# Side-chain swaps in a minibinder against bleomycin resistance protein

The target is bleomycin resistance protein.

Target sequence: MSASRIKHISPILAAASVEETVSFYGEVLGFQVVLQSADYGIVEKDGCTIHFTKAHDESVMEAVRGHAEIYIEVEDIQEIWQRVQPFRDRYKITELAERPYGMTEFHVIDPNDCLIFVGQETR

Starting minibinder: GLKEYKEQFLKARKEYGELFSAPEEDKKIVKNLKKIFKKDLDKGIDYLSENASKMKNQSIANFFMMMLLGLKKVEEQ

Here is the predicted structure of the unmutated complex.
């Protein structure tokens, strides 16, 4: 083995409230909260992590809202689709659909307006 | 097929406009995109490319671009 391999890539996202953000990922998407302070948070599921850093002031949040997206590829989209159904009255969750780019996916908006894609390769 | 994906795009446009309380500027761009897209997919892609930077919600613009490019690939097959 002559080349180093990537182990993980973890997004680090701005959050208006670390507490609210990690609670959302835990409640809606089933992540485990593995670090939480006023200024930093980490959630984990299946060996994958997402980090959150407290935005220093409102102008940071104004700059990032509507500009952040993550793609969560899953092995069983139907299972996670069923998991999120009870939350559709409280949170911004779209319909599950087969997309023309080869993914069957739905979308979730987190408390910081991050657009979360949750998907599985079609077929 | 292509027809079903085109209808899905139109449904997604409406869903995002209602669900996410899009600003008026974003709504105007998305409305114009629908009109252009129904006539010519290539022109729809061009329109979104030229106007996405004016949208307050860039994430929605990025998703719509993914959809249109996917539709183009399906159309070419």
């Amino acid at each position: 083995m002559s080349a180093s391999r990537i182990k993980h890539i973890s997004p680090i996202l701005a959050a208006a409230s670390v507490e609210e953000t990690v609670s959302f990922y835990g409640e809606v998407l089933g992540f485990q909260v593995v670090l939480q302070s006023a200024d930093y948070g980490i959630v984990e599921k299946d060996g994958c992590t997402i980090h959150f850093t407290k935005a220093h002031d409102e102008s940071v949040m104004e700059a990032v809202r509507g500009h952040a997206e993550i793609y969560i590829e899953v092995e069983d989209i139907q299972e996670i689709w069923q998991r999120v159904q009870p939350f559709r009255d409280r949170y911004k969750i779209t319909e599950l659909a087969e997309r023309p780019y080869g993914m069957t996916e739905f979308h979730v908006i987190d408390p910081n307006d991050c657009l979360i894609f949750v998907g599985q390769e079609t077929r | 097929g292509l027809k079903e994906y085109k209808e899905q795009f139109l449904k997604a446009r409406k869903e995002y406009g209602e669900l996410f309380s899009a600003p008026e500027e974003d709504k105007k761009i998305v409305k114009n995109l629908k009109k252009i897209f129904k006539k010519d997919l290539d022109k729809g892609i061009d329109y979104l490319s030229e106007n996405a930077s004016k949208m307050k919600n860039q994430s929605i613009a990025n998703f719509f671009m993914m959809m249109l490019l996917g539709l183009k690939k399906v159309e070419e097959q």

All structures and binding effects here are computed predictions, and none is an experimental finding.

## Q8H+F20A

Both swaps fall in the binder's helix 1. Q8 hydrogen-bonds to the backbone of target E98 and to R99, against which it also packs, while F20 rests on target I109.

The predicted outcome is a large loss of binding, and the starting design remains the baseline. The mutant has no reliable pose to inspect. Histidine may not reproduce glutamine's hydrogen bonds, and alanine offers little surface to I109, but we cannot separate the two effects.

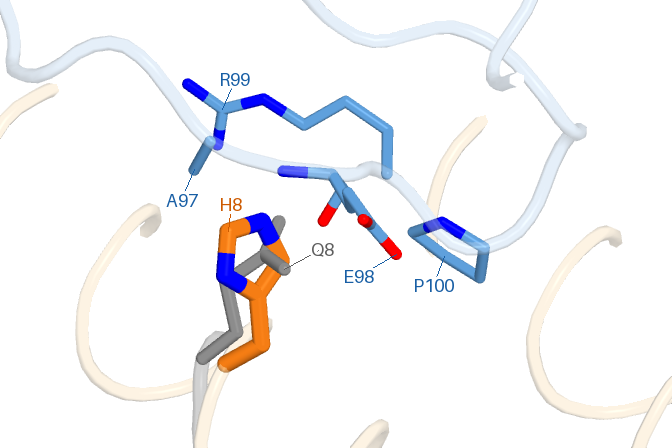
Q8H beside target A97, E98, R99 and P100, with the old side chain gray, the new one orange and target residues blue. Here and below, any dashes link polar atoms that lie close in one sampled model; some don't hold up in repeat predictions, and the text doesn't count them.

## Y16R+F63W

Binder Y16, in helix 1, packs on target T94 and H107 and hydrogen-bonds to the latter. F63, in helix 4, lies against target Y101, H107 and F117.

Of the two designs, the baseline is by far the better predicted binder. The mutant cannot be placed with confidence. Both original rings meet H107, so adding charge at one position and bulk at the other may disrupt a shared aromatic patch.

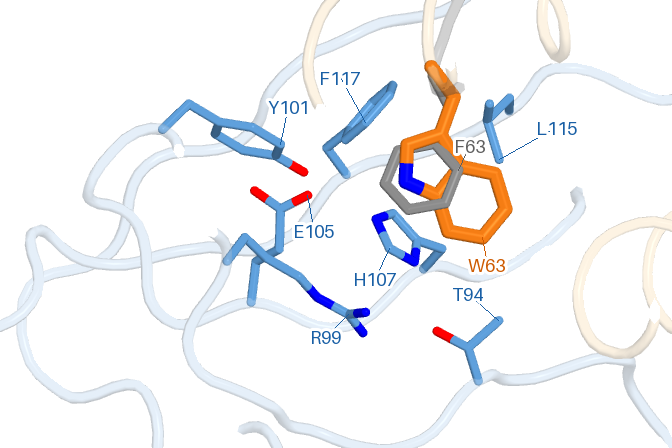
F63W with target T94, R99, Y101, E105, H107, L115 and F117.

## R13L+L71I

Binder R13, in helix 1, makes no lasting contact with the target. L71, in helix 4, packs on P100 in a target loop.

The computed effect on binding is favorable, and this mutant becomes the baseline. L13 also stays off the target, I71 still packs on P100, and binder Y16 actually loses its contacts with target H107. These contacts do not explain the gain, which could come from either swap.

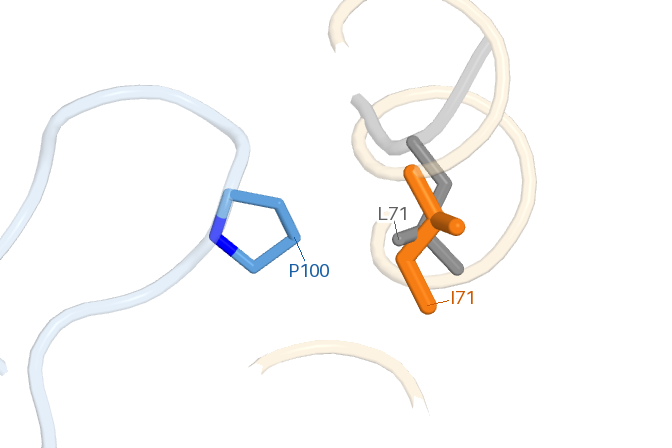
L71I next to target P100.

## Y5F

Near the start of helix 1, binder Y5 packs on target R99 and P100. The swap removes only its hydroxyl.

When Y5F is modeled, the complex is stabilized, so we carry it forward. F5 packs on target E98 as well as R99 and P100. Further along the helix, binder Y16 regains its hydrogen bond to H107 and packs on T94, and E15 bonds to the backbone of target E95, although Q8 lets go of E98 and R99. Probably the plain ring settles better against the proline and the aliphatic parts of its neighbors, with no hydroxyl to accommodate.

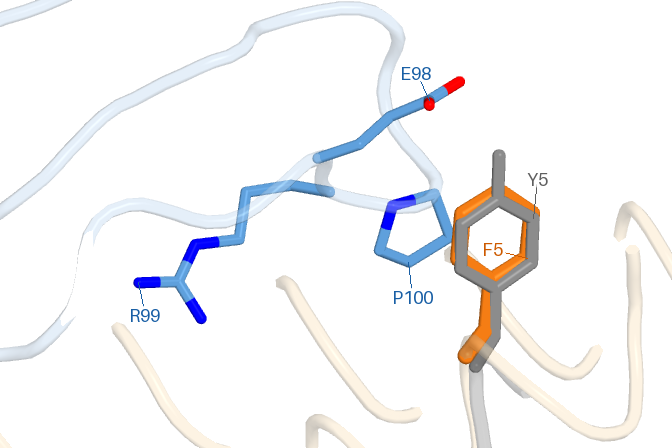
Y5F against target E98, R99 and P100.

## Q58K+F63I+M67Y

These swaps all lie in helix 4. Binder Q58 packs on target H67 and makes a backbone-to-backbone hydrogen bond with G66. F63 now packs on target R99, H107 and F117, and M67 on R99, P100 and Y101.

The result is a predicted loss of binding, and the baseline stands. K58 keeps the same contacts, as one might expect where the hydrogen bond belongs to the main chain. I63 retains H107 and F117 but loses R99. Y67 hydrogen-bonds to R99 and touches P100 but gives up Y101. Poorer packing around this target loop is a plausible cause, though no single swap can be blamed.

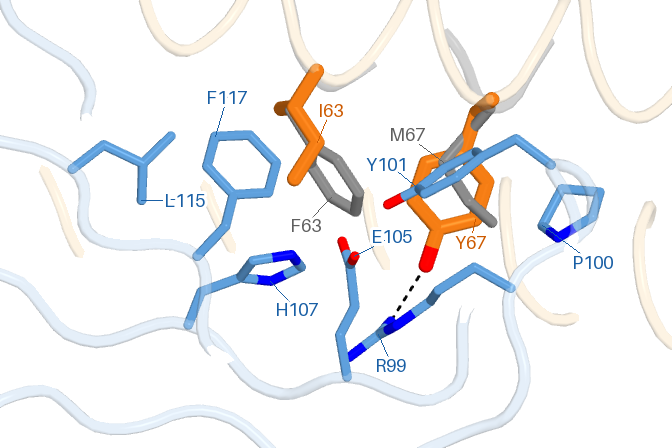
F63I+M67Y with target R99, P100, Y101, E105, H107, L115 and F117.

## M67Q

Here binder M67, lying across target R99, P100 and Y101, changes alone to a polar residue of similar length.

The baseline is predicted to bind better than the mutant and is kept. Q67 only grazes those residues, and binder Y16 loses its contacts with target T94, H107 and I109. A flexible, nonpolar methionine likely molds to the proline and tyrosine rings, whereas an amide gains little by leaving water for them.

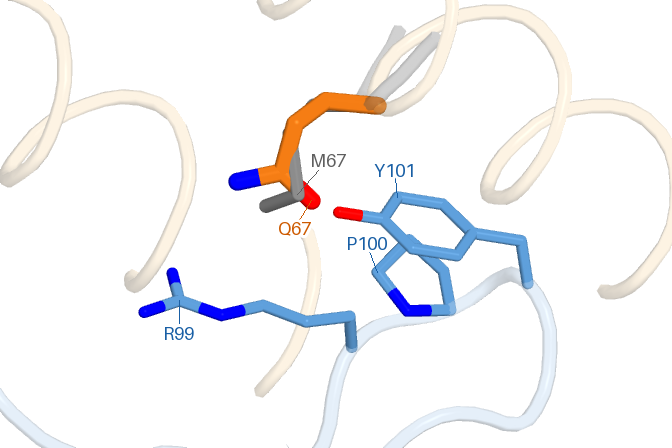
M67Q beside target R99, P100 and Y101.

## K14E+E18K

This mutant exchanges charges about a turn apart on helix 1. Neither binder K14 nor E18 touches the target consistently.

The modeled effect is unfavorable, so the exchange is dropped. The new side chains make no steady contact either. Elsewhere, binder Q8 recovers its hydrogen bonds to target E98 and R99, while E15 loses the E95 backbone and Y16 loses I109. Helix 1 seems to sit a little differently, but these mixed changes give no clear reason for the loss.

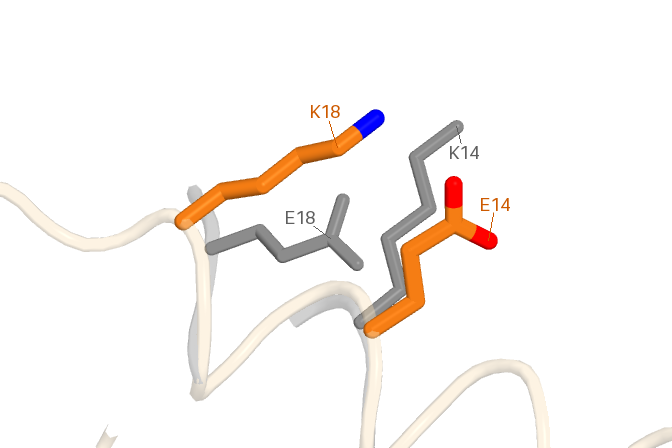
K14E+E18K, with the old binder laid onto the new pose and no target residue near enough to draw.

## S59W+M67E

Binder S59, in helix 4, hydrogen-bonds to the backbones of target G66 and A68 and to E69, and packs on E69 and L115. M67 covers target R99, P100 and Y101.

Modeling the pair destabilizes the complex, and the baseline is unchanged. W59 keeps the main-chain bond to G66, spreads over target G66, H67, E69, I109 and L115, and bonds to the D113 backbone, but the serine's side-chain bonds are gone. E67 forms a salt bridge with R99 and still meets P100 and Y101. Meanwhile binder Y16 loses its packing on T94 and its bond to H107. The new contacts may not repay the cost of fitting in an indole and placing a charge against nonpolar rings.

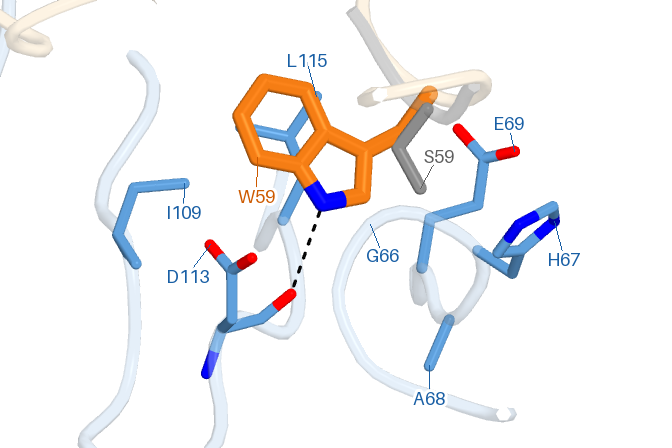
S59W with target G66, H67, A68, E69, I109, D113 and L115.

## S59A

This swap takes the hydroxyl off binder S59, the group that bonds to target E69 and the nearby backbone.

We see no real change in predicted binding, and serine stays. A59 keeps the main-chain bond to G66 and the packing on E69 and L115. The hydroxyl's bonds apparently add little net stability, perhaps because they only replace bonds to water.

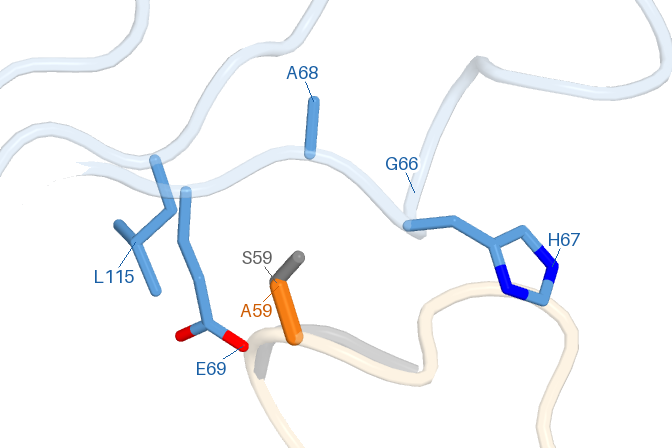
S59A with target G66, H67, A68, E69 and L115.

## S59D+M67E

Acidic residues replace binder S59, which sits against target E69 and L115, and M67, which packs on the R99 to Y101 stretch.

Between baseline and mutant, the prediction favors the baseline by a wide margin, and no trustworthy pose emerges. Since M67E gave a defined complex and a smaller loss alongside W59, the aspartate is the likely source of the extra damage. Its carboxylate would face target E69 and backbone carbonyls, all of which should repel it.

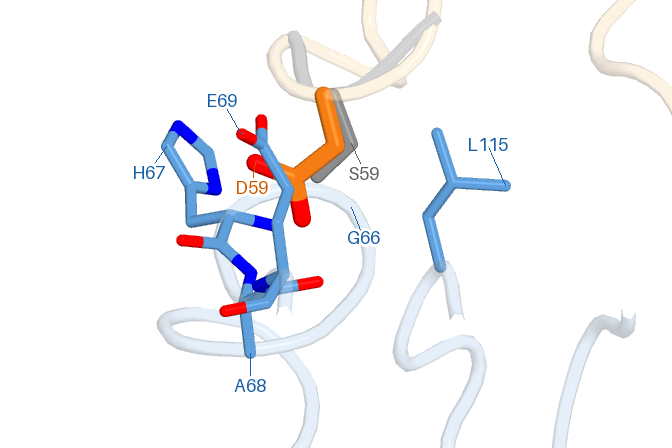
S59D laid onto the earlier design's pose, with target G66, H67, A68, E69 and L115.

## F20E

In the current baseline, binder F20 packs on target K92, T94 and I109.

The swap registers as unfavorable for predicted binding and is not kept. E20 finds no stable partner, not even K92, and binder E15 loses its contacts with target T94 and E95. A carboxylate presumably prefers solvent to the nonpolar surface of I109, leaving this part of helix 1 less well supported.

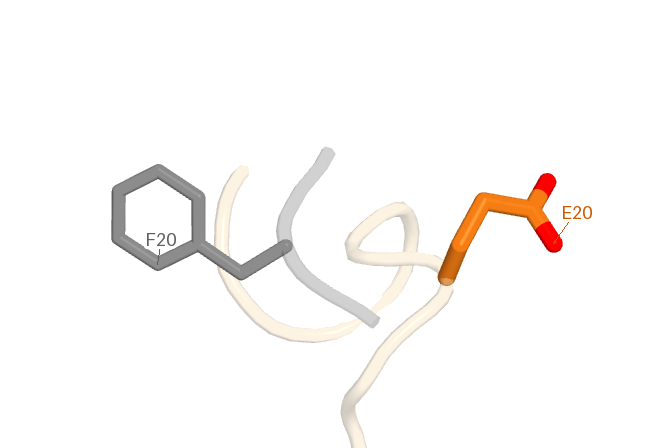
F20E, with the old binder laid onto the new pose and no target residue within drawing range.

## E15K+F63N+I71L

Binder E15 packs on target T94 and bonds to the E95 backbone. F63 lies on target R99, H107 and F117, and I71 on P100.

In the model, the complex is strongly destabilized, so the baseline holds. The mutant's placement is too uncertain to read contacts from. Leucine at 71 was compatible with a defined interface in the starting design, which points toward the other swaps. Asparagine would put a small polar group on an aromatic patch, but the charge reversal at 15 could also contribute.

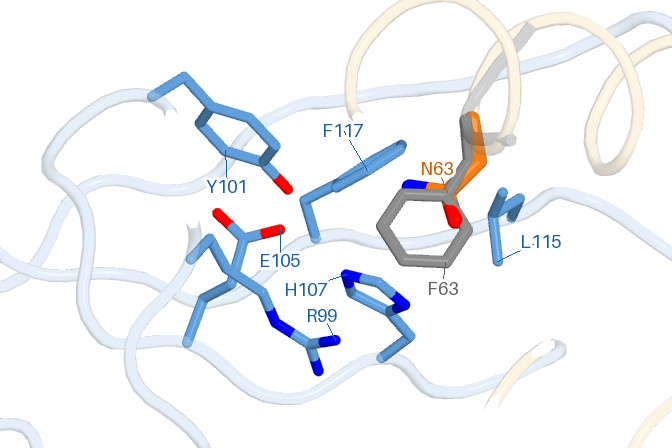
F63N with target R99, Y101, E105, H107, L115 and F117.

## F5V

Binder F5 spans target E98, R99 and P100. Valine keeps the position nonpolar but makes it smaller.

The computed outcome is a loss of binding, and phenylalanine stays. V5 reaches only P100, and binder Y16 loses its packing on target I109. Taken with Y5F, this suggests that the site rewards a broad nonpolar face, long enough to cover E98 and R99 too.

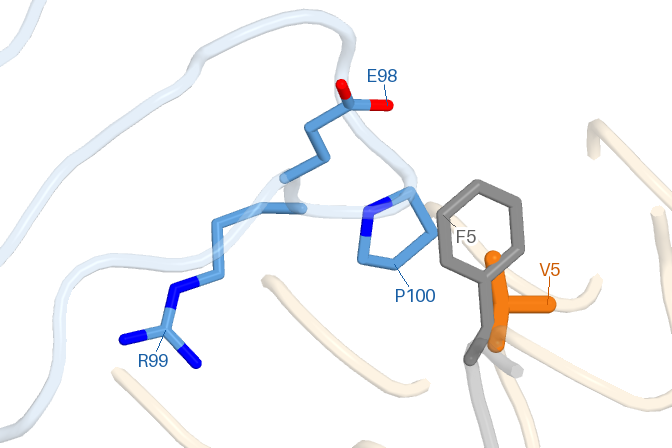
F5V beside target E98, R99 and P100.

## K14E+G17I+F20V

In helix 1, binder K14 and G17 have no regular contact with the target, while F20 packs on target K92, T94 and I109.

Of the two designs, the mutant is the better predicted binder, and it becomes the baseline. E14 and I17 stay off the target, and V20 just brushes I109. Binder Q8 regains its hydrogen bonds to target E98 and R99, and Y16 adds one to T94, while E15 loses T94 and E95.

Replacing a glycine may steady the helix, and a smaller residue at 20 may let it reseat. K14E also appeared in an unfavorable pair, and none of these swaps is tested alone, so the credit belongs to the set. A ring at 20 is evidently dispensable in this setting.

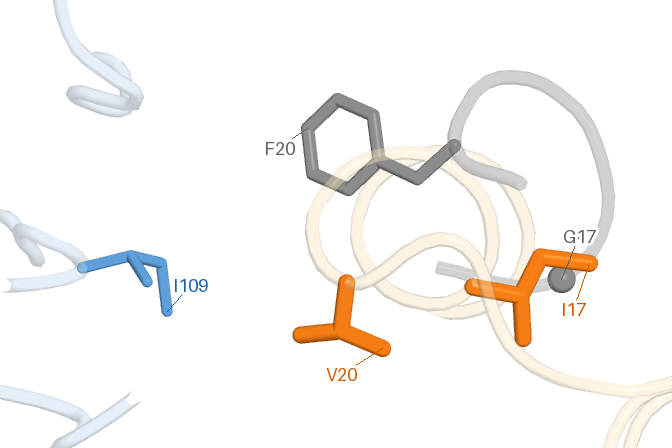
F20V+G17I near target I109, with the old binder laid onto the new pose.

## S59H+F63Y

Binder S59 still bonds to target G66, A68 and E69 and packs on E69 and L115. F63 now rests on target H107 and F117.

The predicted effect is strongly unfavorable, and the baseline is retained. No dependable pose is found. Histidine may crowd the space around 59, and the tyrosine hydroxyl may lack room or a partner, but either swap could be responsible.

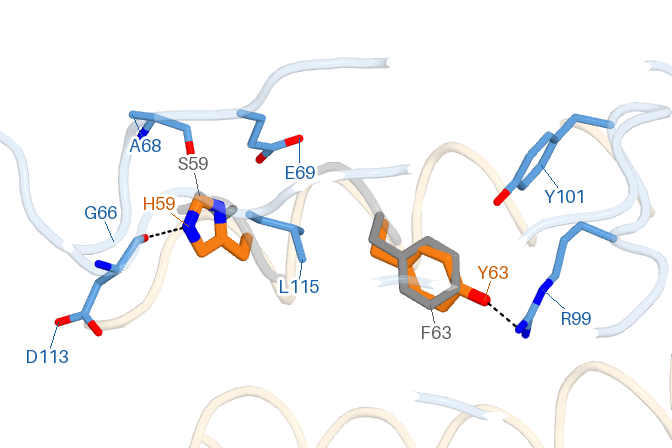
S59H+F63Y with target G66, A68, E69, R99, Y101, D113 and L115.

## S59T

Threonine adds a methyl group to binder S59, which is tucked against target G66, A68, E69 and L115.

When S59T is modeled, the complex is essentially unaffected, and we keep serine. T59 preserves the main-chain bond to G66 and packs on target G66 through E69 and L115, but lacks the serine's side-chain bonds. Binder V74 also slips off target P100. As with alanine, a small neutral residue seems to be enough.

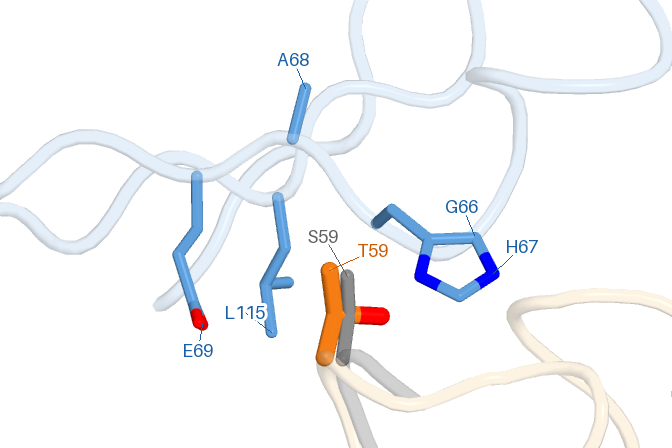
S59T with target G66, H67, A68, E69 and L115.

## The resulting design

The best design carries Y5F+R13L+K14E+G17I+F20V+L71I. It is predicted to bind far better than the starting design, with a confidently modeled interface.

Final sequence: GLKEFKEQFLKALEEYIELVSAPEEDKKIVKNLKKIFKKDLDKGIDYLSENASKMKNQSIANFFMMMLLGIKKVEEQ

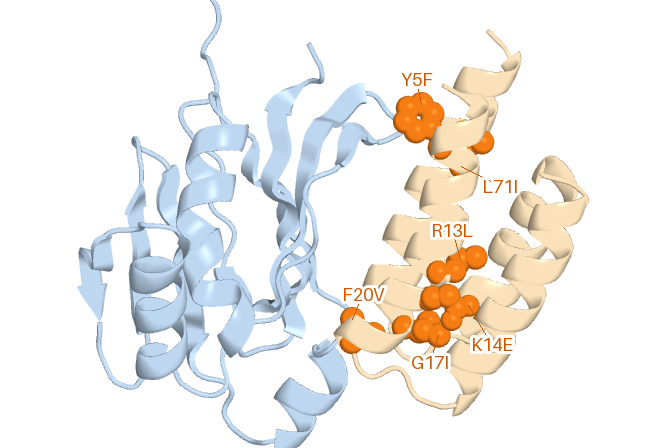
The final complex, with the target pale blue, the binder pale orange and side chains that differ from the start as orange spheres.

## What this target wants from a binder

The predictions favor nonpolar cover for the target's E98 to Y101 stretch, supplied by binder F5, M67, I71 and V74 around P100. The clearest evidence is at 5, where phenylalanine beats both tyrosine and valine, and at 67, where methionine beats glutamine. Mutants carrying tyrosine or glutamate at 67 also fare worse, despite new polar contacts with R99.

On the neighboring strands, the models favor keeping binder F63 on target H107 and F117, M66 on Y101 and F117, and Y16 packed and hydrogen-bonded against T94 and H107. Every mutant that alters 63 or 16 loses predicted binding, though always in company with other swaps. Binder L19 covers target K92, T94 and I109, and next to it position 20 can take valine in the final combination, while glutamate there is unfavorable.

Polar contacts complete the interface: binder Q8 with target E98 and R99, N62 with E69, and the backbone of 58 and 59 with G66. At 59 the predictions favor a small neutral residue, with serine, alanine and threonine about equal. Bulky rings there appear only in poorer mutants, and an acid facing E69 looks especially worth avoiding. More contacts do not guarantee better predicted binding, and positions off the interface, such as 13, 14 and 17, deserve attention because they change in favorable combinations.